The site on this ferredoxin, from an unclassified Candidatus Omnitrophota bacterium, mixes small nonpolar side chains with lysines and arginines. A binder must cover the nonpolar surface without burying those charges unpaired. All structures and binding outcomes here are computed predictions, not measurements.

Target: METSKPAFEKYIFVCENQREQGQCCAPEGSVLREALKKAVKVRGFSDKIRVSRSGCLDVCAEGPNVLLMPDNIWFKRVDKNNIAQIMERAIRGLSR

Starting minibinder: GSFRDFLINQAKLDKELGALYREMVRILERNPGASDKELLALFRGAARRHLGSERAVEDVMEFTEFMMNWHNQ

Predicted structure:
Amino acid sequence: METSKPAFEKYIFVCENQREQGQCCAPEGSVLREALKKAVKVRGFSDKIRVSRSGCLDVCAEGPNVLLMPDNIWFKRVDKNNIAQIMERAIRGLSR
Amino acid sequence: GSFRDFLINQAKLDKELGALYREMVRILERNPGASDKELLALFRGAARRHLGSERAVEDVMEFTEFMMNWHNQ
Repeated sequence: METSKPAFEKYIFVCENQREQGQCCAPEGSVLREALKKAVKVRGFSDKIRVSRSGCLDVCAEGPNVLLMPDNIWFKRVDKNNIAQIMERAIRGLSR
Repeated sequence: GSFRDFLINQAKLDKELGALYREMVRILERNPGASDKELLALFRGAARRHLGSERAVEDVMEFTEFMMNWHNQ
């Protein structure tokens, strides 16, 4: 096994988990992920912020869920009006 | 949440593009009968006035159209 530093400075993980019963994040999770990818591009941070889907984040009942790393911030009950708030927190501390 | 509310939040919170989003809010409010296509054309005009490259304009327009479509579902 080898290790290295991550390729990106920050990762935004969007829960797209779907369960047989009580699905928490789908299909809103996939739409949210696309919205955040476009928002990262608009802000010019595609080389520093990776937006990725995730499986179960163990909080499905509080979805849609977004995790920002390495900041270690959990956004719960995210809706389509929260994009700017997530982006401003994500770009905090990043340089151009 | 409406598309108007989305634009207001963007205008308030986006430190770089706040002025553009404020103009988009004004366009939306001044054109209540406009179709989505007409609104997007007006938004693109505003983006071109605020941004220094066509790539930046295209990125903003792709995002704005995506969000408008999502809110209209």

The binder's fourth helix lies along target residues V31 to V42 and reaches K80. Its first helix and the following loop meet target N81 to Q85, R43 and R96. Each variant is built on the best design so far, called the parent.

The first variant combines F63->W and H71->F in the binder's fourth helix. F63 rests on target K38, A39, V42 and I83, while H71 touches target K80 and hydrogen-bonds to N81. The pair may render the binder more potent, and this variant becomes the parent. W63 adds target A35, and F71 lies against K80 and N81, although binder F6 and N9 lose their hydrogen bonds to N81. Greater nonpolar coverage may explain the gain, but neither change is isolated.

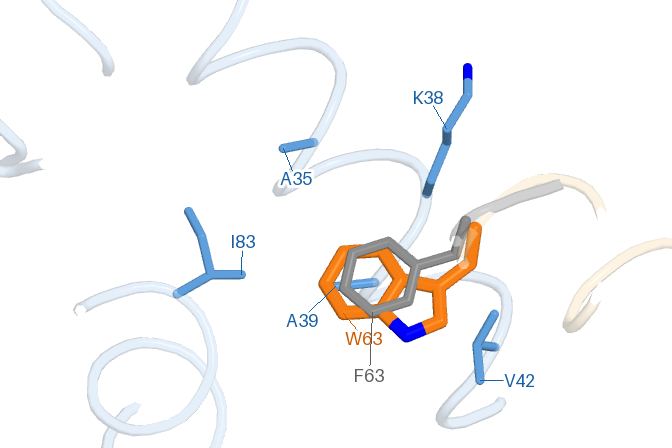
F63->W beside target A35, K38, A39, V42 and I83, with the old side chain gray, the new one orange and target residues blue. Throughout, dashed lines are the polar contacts of just the one model drawn; the description keeps to bonds found in a majority of the models.

G1->Y replaces a terminal residue that grazes target N81, and W63->I replaces the ring spanning target A35, K38, A39, V42 and I83. Engagement with the target likely fades sharply. Y1 settles against N81, but I63 misses A35 and I83, suggesting that a short, branched side chain cannot span this patch.

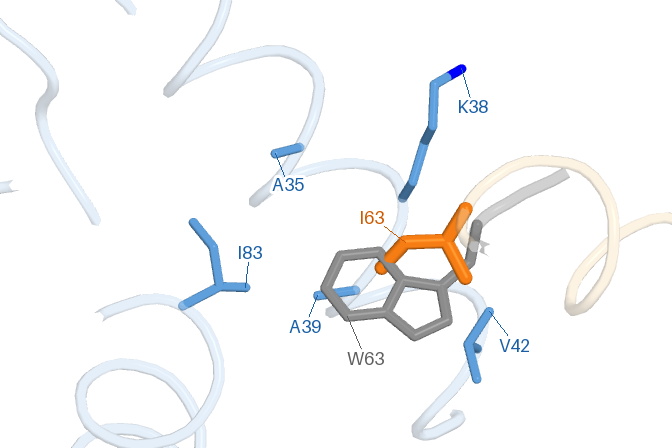
W63->I with target A35, K38, A39, V42 and I83.

D14->E lengthens the binder loop residue that forms a salt bridge with target R43. Set against the parent, its predicted binding is inferior. The bridge survives and binder D59 gains another with target K41, so the contacts do not explain the loss.

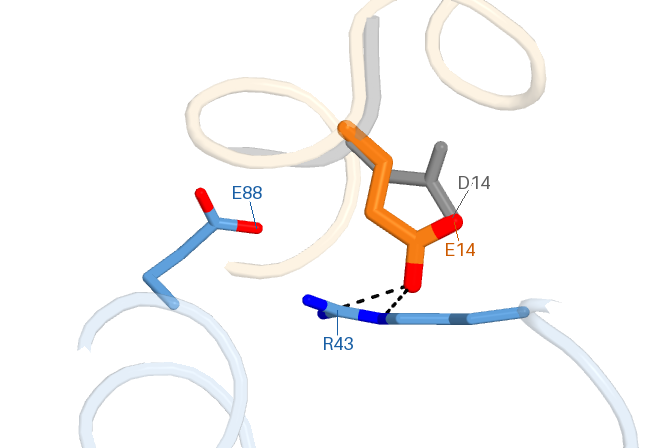
D14->E with target R43 and E88.

W70->L shrinks a binder residue that touches target V31, L32, A35, K80 and I83 and makes a backbone hydrogen bond with K80. The change is predicted to raise potency and is carried forward. L70 keeps only V31 and K80. The shorter contact list does not account for the gain, though leucine may fit with less crowding.

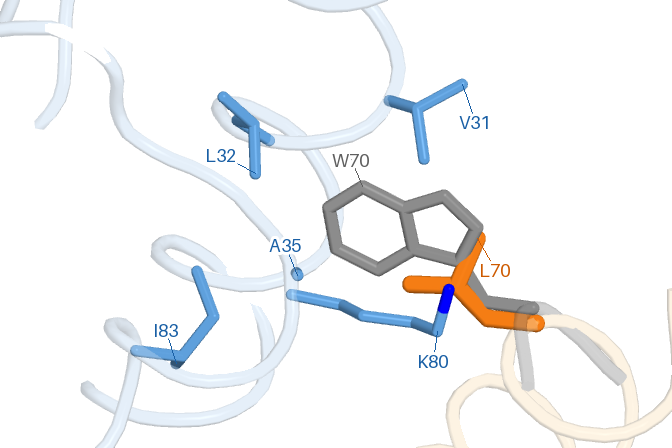
W70->L with target V31, L32, A35, K80 and I83.

E62->Q neutralizes the binder's salt-bridge partner for target K41, while L70->V shortens the side chain on target V31 and K80. Engagement likely weakens greatly. V70 retains both neighbors, but Q62 only brushes target K38 and K41. The lost charge pair may contribute, as may valine's poorer suitability for a helix.

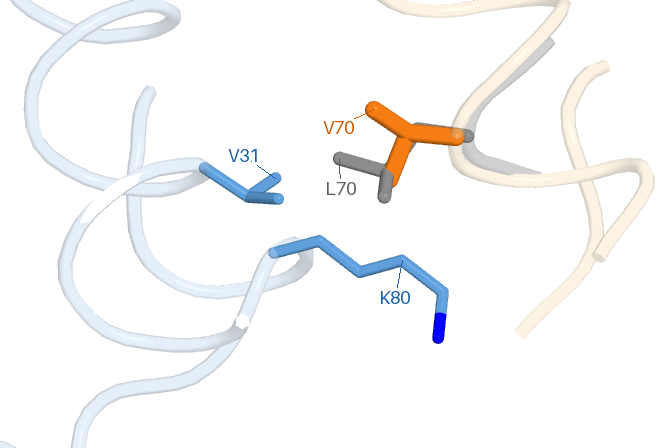
L70->V with target V31 and K80.

The next variant pairs Q10->L, in the first helix and just within reach of target A84, with F71->G, which removes the ring on target K80 and N81. Its computed binding is far inferior to the parent's. The model cannot place the binder with confidence. Glycine offers no side chain and tends to loosen helices, which is one possible cause.

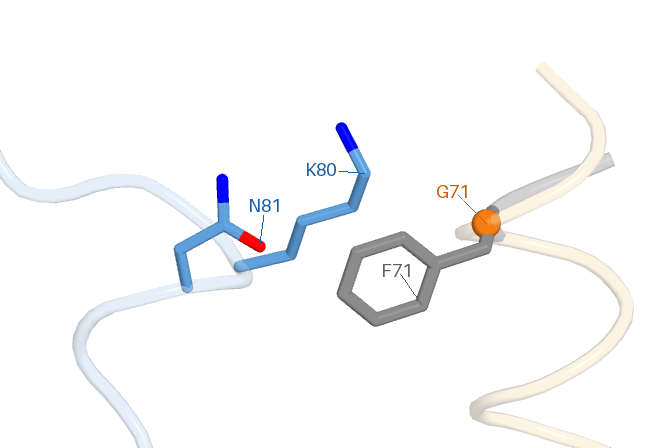
F71->G with target K80 and N81.

E16->L replaces the loop residue paired with target R96, and F71->L replaces the same ring on K80 and N81. Together they may render the binder much less potent. L16 finds no stable partner, and L71 reaches only K80. Either loss could be responsible.

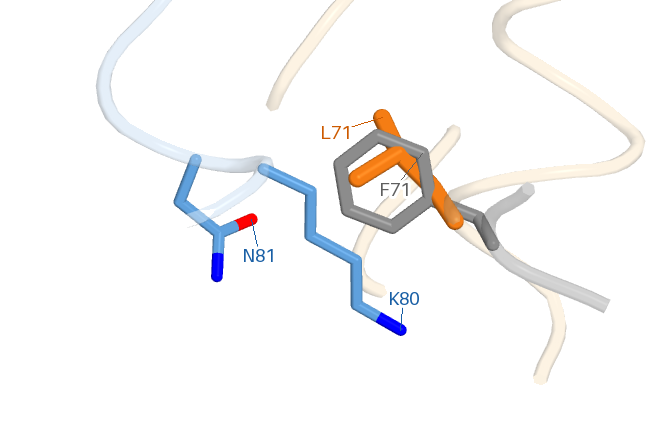
F71->L with target K80 and N81.

D14->E returns with E62->N, altering the binder acids that pair with target R43 and K41, respectively. Engagement likely drops steeply, and no reliable binding arrangement emerges. D14->E is already unfavorable alone, and a short, neutral asparagine probably adds to the cost by giving up a salt bridge.

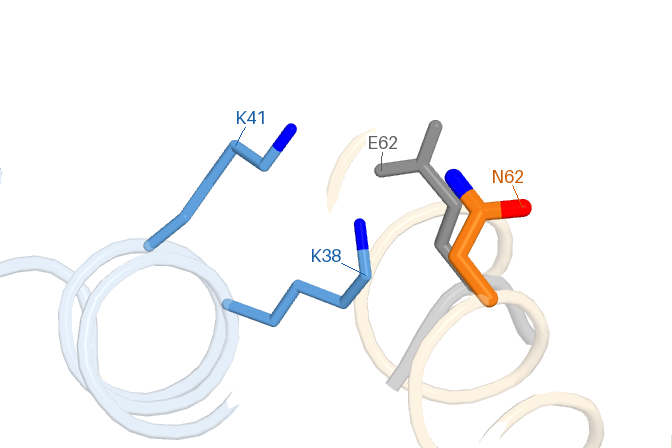
E62->N with target K38 and K41, the variant overlaid on the earlier design's pose.

D14->E, at the bridge to target R43, is next combined with F66->L, where the binder's ring covers target V31, E34, A35 and K38. Predicted binding falls far below the parent's, and the binder's placement is uncertain. Since D14->E alone costs less, leucine probably fails to replace the broad face of F66.

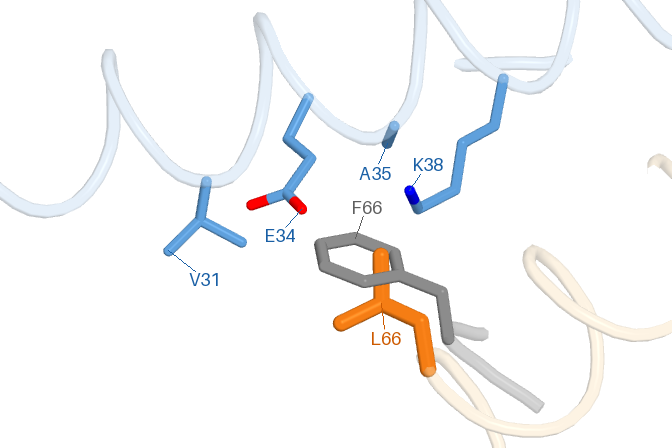
F66->L with target V31, E34, A35 and K38, the variant overlaid on the earlier design's pose.

L17->W enlarges a loop residue that skims target V42, and D59->F replaces a fourth-helix acid lying against target K41. These changes are expected to cut potency severely. Without a dependable model of the complex, crowding and the loss of negative charge near the lysine remain only possible explanations.

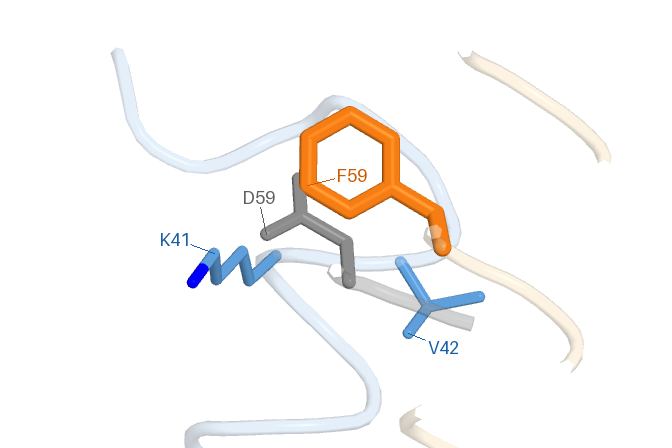
D59->F with target K41 and V42.

W63->Y and F66->P alter the two binder rings that together cover the target helix from V31 to V42, with W63 also reaching I83. Engagement likely fades markedly, and the complex is poorly defined. Proline is the likelier culprit, since it removes a ring and interrupts the helix's backbone hydrogen bonding.

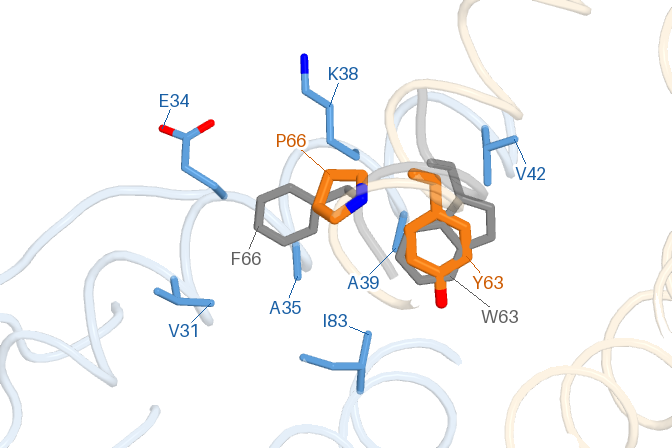
W63->Y and F66->P with target V31, E34, A35, K38, A39, V42 and I83.

G1->R adds a charge where the binder lightly touches target N81, and D59->E extends the acid resting on target K41. Against the parent, modelled binding is inferior. Both new residues keep essentially the same contacts, leaving the decline unexplained.

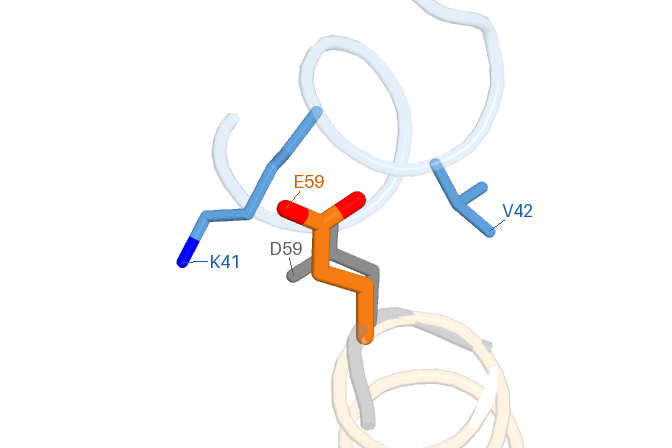
D59->E with target K41 and V42.

E16->Q removes the binder charge paired with target R96, and L70->R replaces the leucine on target V31 and K80. The binder may be about equally potent, so the parent stays. Q16 hydrogen-bonds to target R43 instead, and R70 keeps both contacts, perhaps through its hydrocarbon stem. Both positions appear to allow some variation, unless opposing effects cancel.

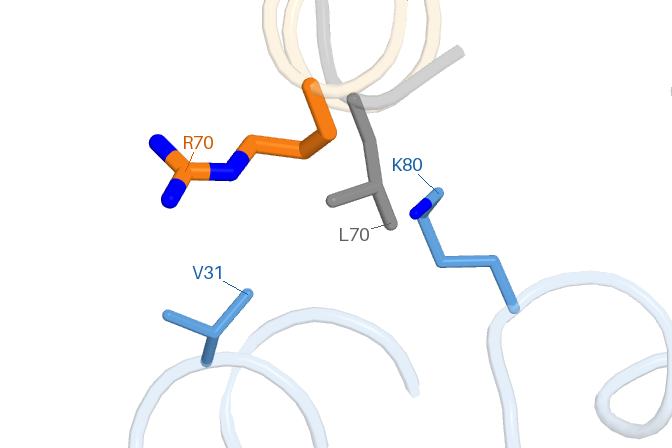
L70->R with target V31 and K80.

N9->A trims a first-helix residue at the edge of target A84, alongside D14->E at the bridge to target R43. Engagement likely diminishes greatly. E14 holds the bridge, while A9 makes no lasting contact. The drop exceeds that of D14->E alone, so N9, which hydrogen-bonds to the backbone of target N81 in some models, probably matters.

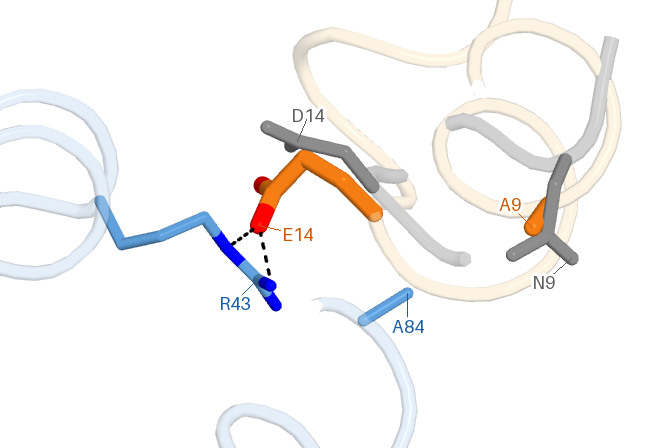
D14->E and N9->A with target R43 and A84.

D14->S, on its own, removes the binder carboxylate facing target R43. Its predicted binding is far poorer than the parent's. S14 hardly reaches the arginine. Together with the glutamate result, this suggests that the position needs both a negative charge and aspartate's particular geometry.

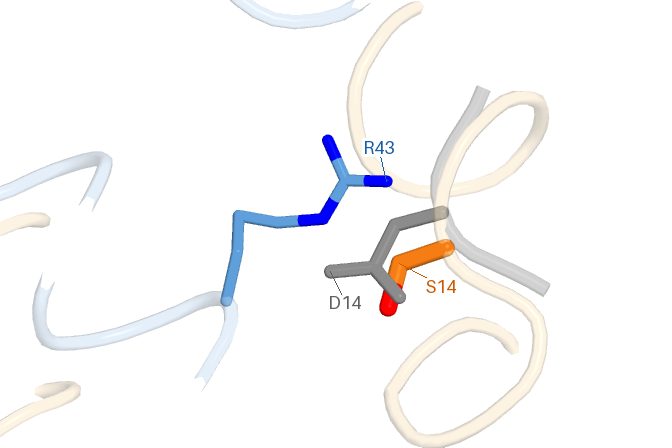
D14->S with target R43.

F66->E puts an acid in place of the binder ring on target V31, E34, A35 and K38. This single change may render the binder far less potent, and no trustworthy placement is found. Although K38 is nearby, glutamate would presumably sit against nonpolar surface and close to the like charge of E34.

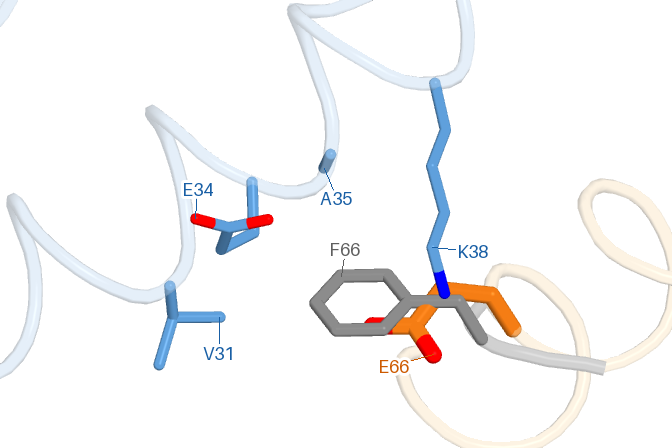
F66->E with target V31, E34, A35 and K38.

D59->E and E62->K alter two binder acids at target K41, the first resting on it and the second forming a salt bridge. Engagement likely fades. E59 stays on K41, whereas K62 loses the bridge and only grazes target K38. Charge repulsion is plausible, but the other variant carrying D59->E declines similarly, so the reversal's own cost is unclear.

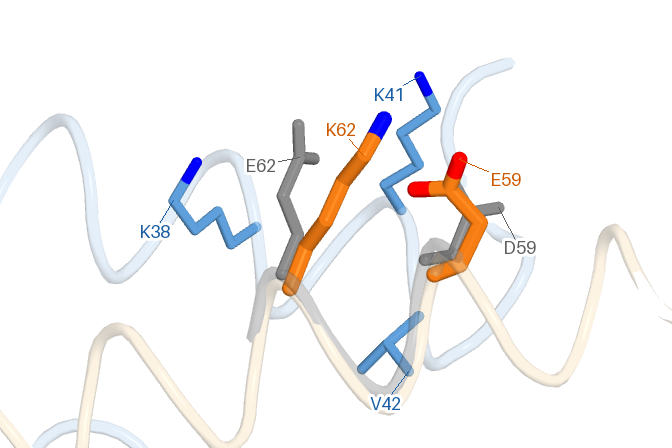
D59->E and E62->K with target K38, K41 and V42.

L13->Y replaces a first-helix residue on target A84 and E88, and W63->Y replaces the ring on target A35, K38, A39, V42 and I83. Set against the parent, predicted binding is superior, and both changes are kept. Y13 lies on target A84 and Q85, and Y63 retains every contact but A35. Binder F6, N9 and Q10 regain backbone hydrogen bonds with target N81 and A84. The first helix may therefore seat better, though the credit cannot be divided between the tyrosines.

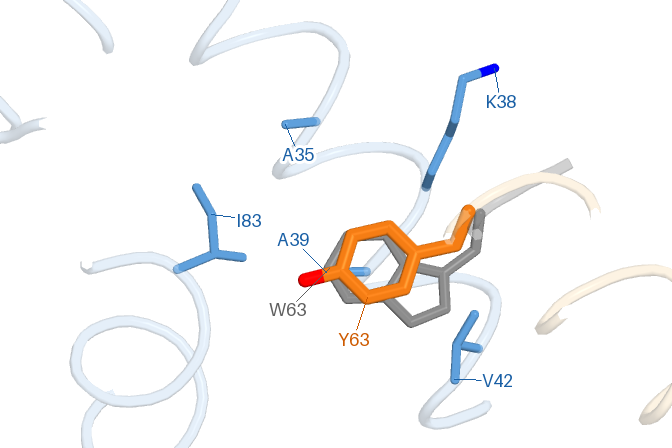
W63->Y with target A35, K38, A39, V42 and I83.

This variant is the best overall. It carries L13->Y, F63->Y, W70->L and H71->F relative to the start, has a confidently modelled interface and is predicted to bind far better.

Final design: GSFRDFLINQAKYDKELGALYREMVRILERNPGASDKELLALFRGAARRHLGSERAVEDVMEYTEFMMNLFNQ

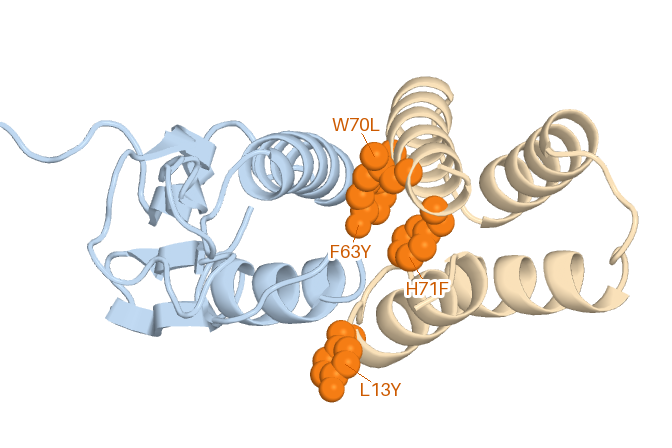
The final complex, with the target pale blue, the binder pale orange and side chains that differ from the start as orange spheres.

For this target, the predictions favor an aromatic face on the binder's fourth helix: tyrosine or tryptophan at 63 over target K38, A39, V42 and I83, phenylalanine at 66 over E34, A35 and K38, and phenylalanine at 71 against K80 and N81. At binder position 70, leucine is preferred to tryptophan. Acids border this face, most clearly binder D14 against target R43. Less direct evidence supports binder D59 and E62 near target K41, while binder E16 seems more flexible. On the first helix, the favored arrangement keeps binder N9 and Q10 hydrogen-bonding to the target backbone, with Y13 over target A84 and Q85. The predictions disfavor lengthening or neutralizing D14 and placing an acid at 66. From combined changes only, they also argue against nonaromatic replacements at 63, 66 and 71, especially proline or glycine.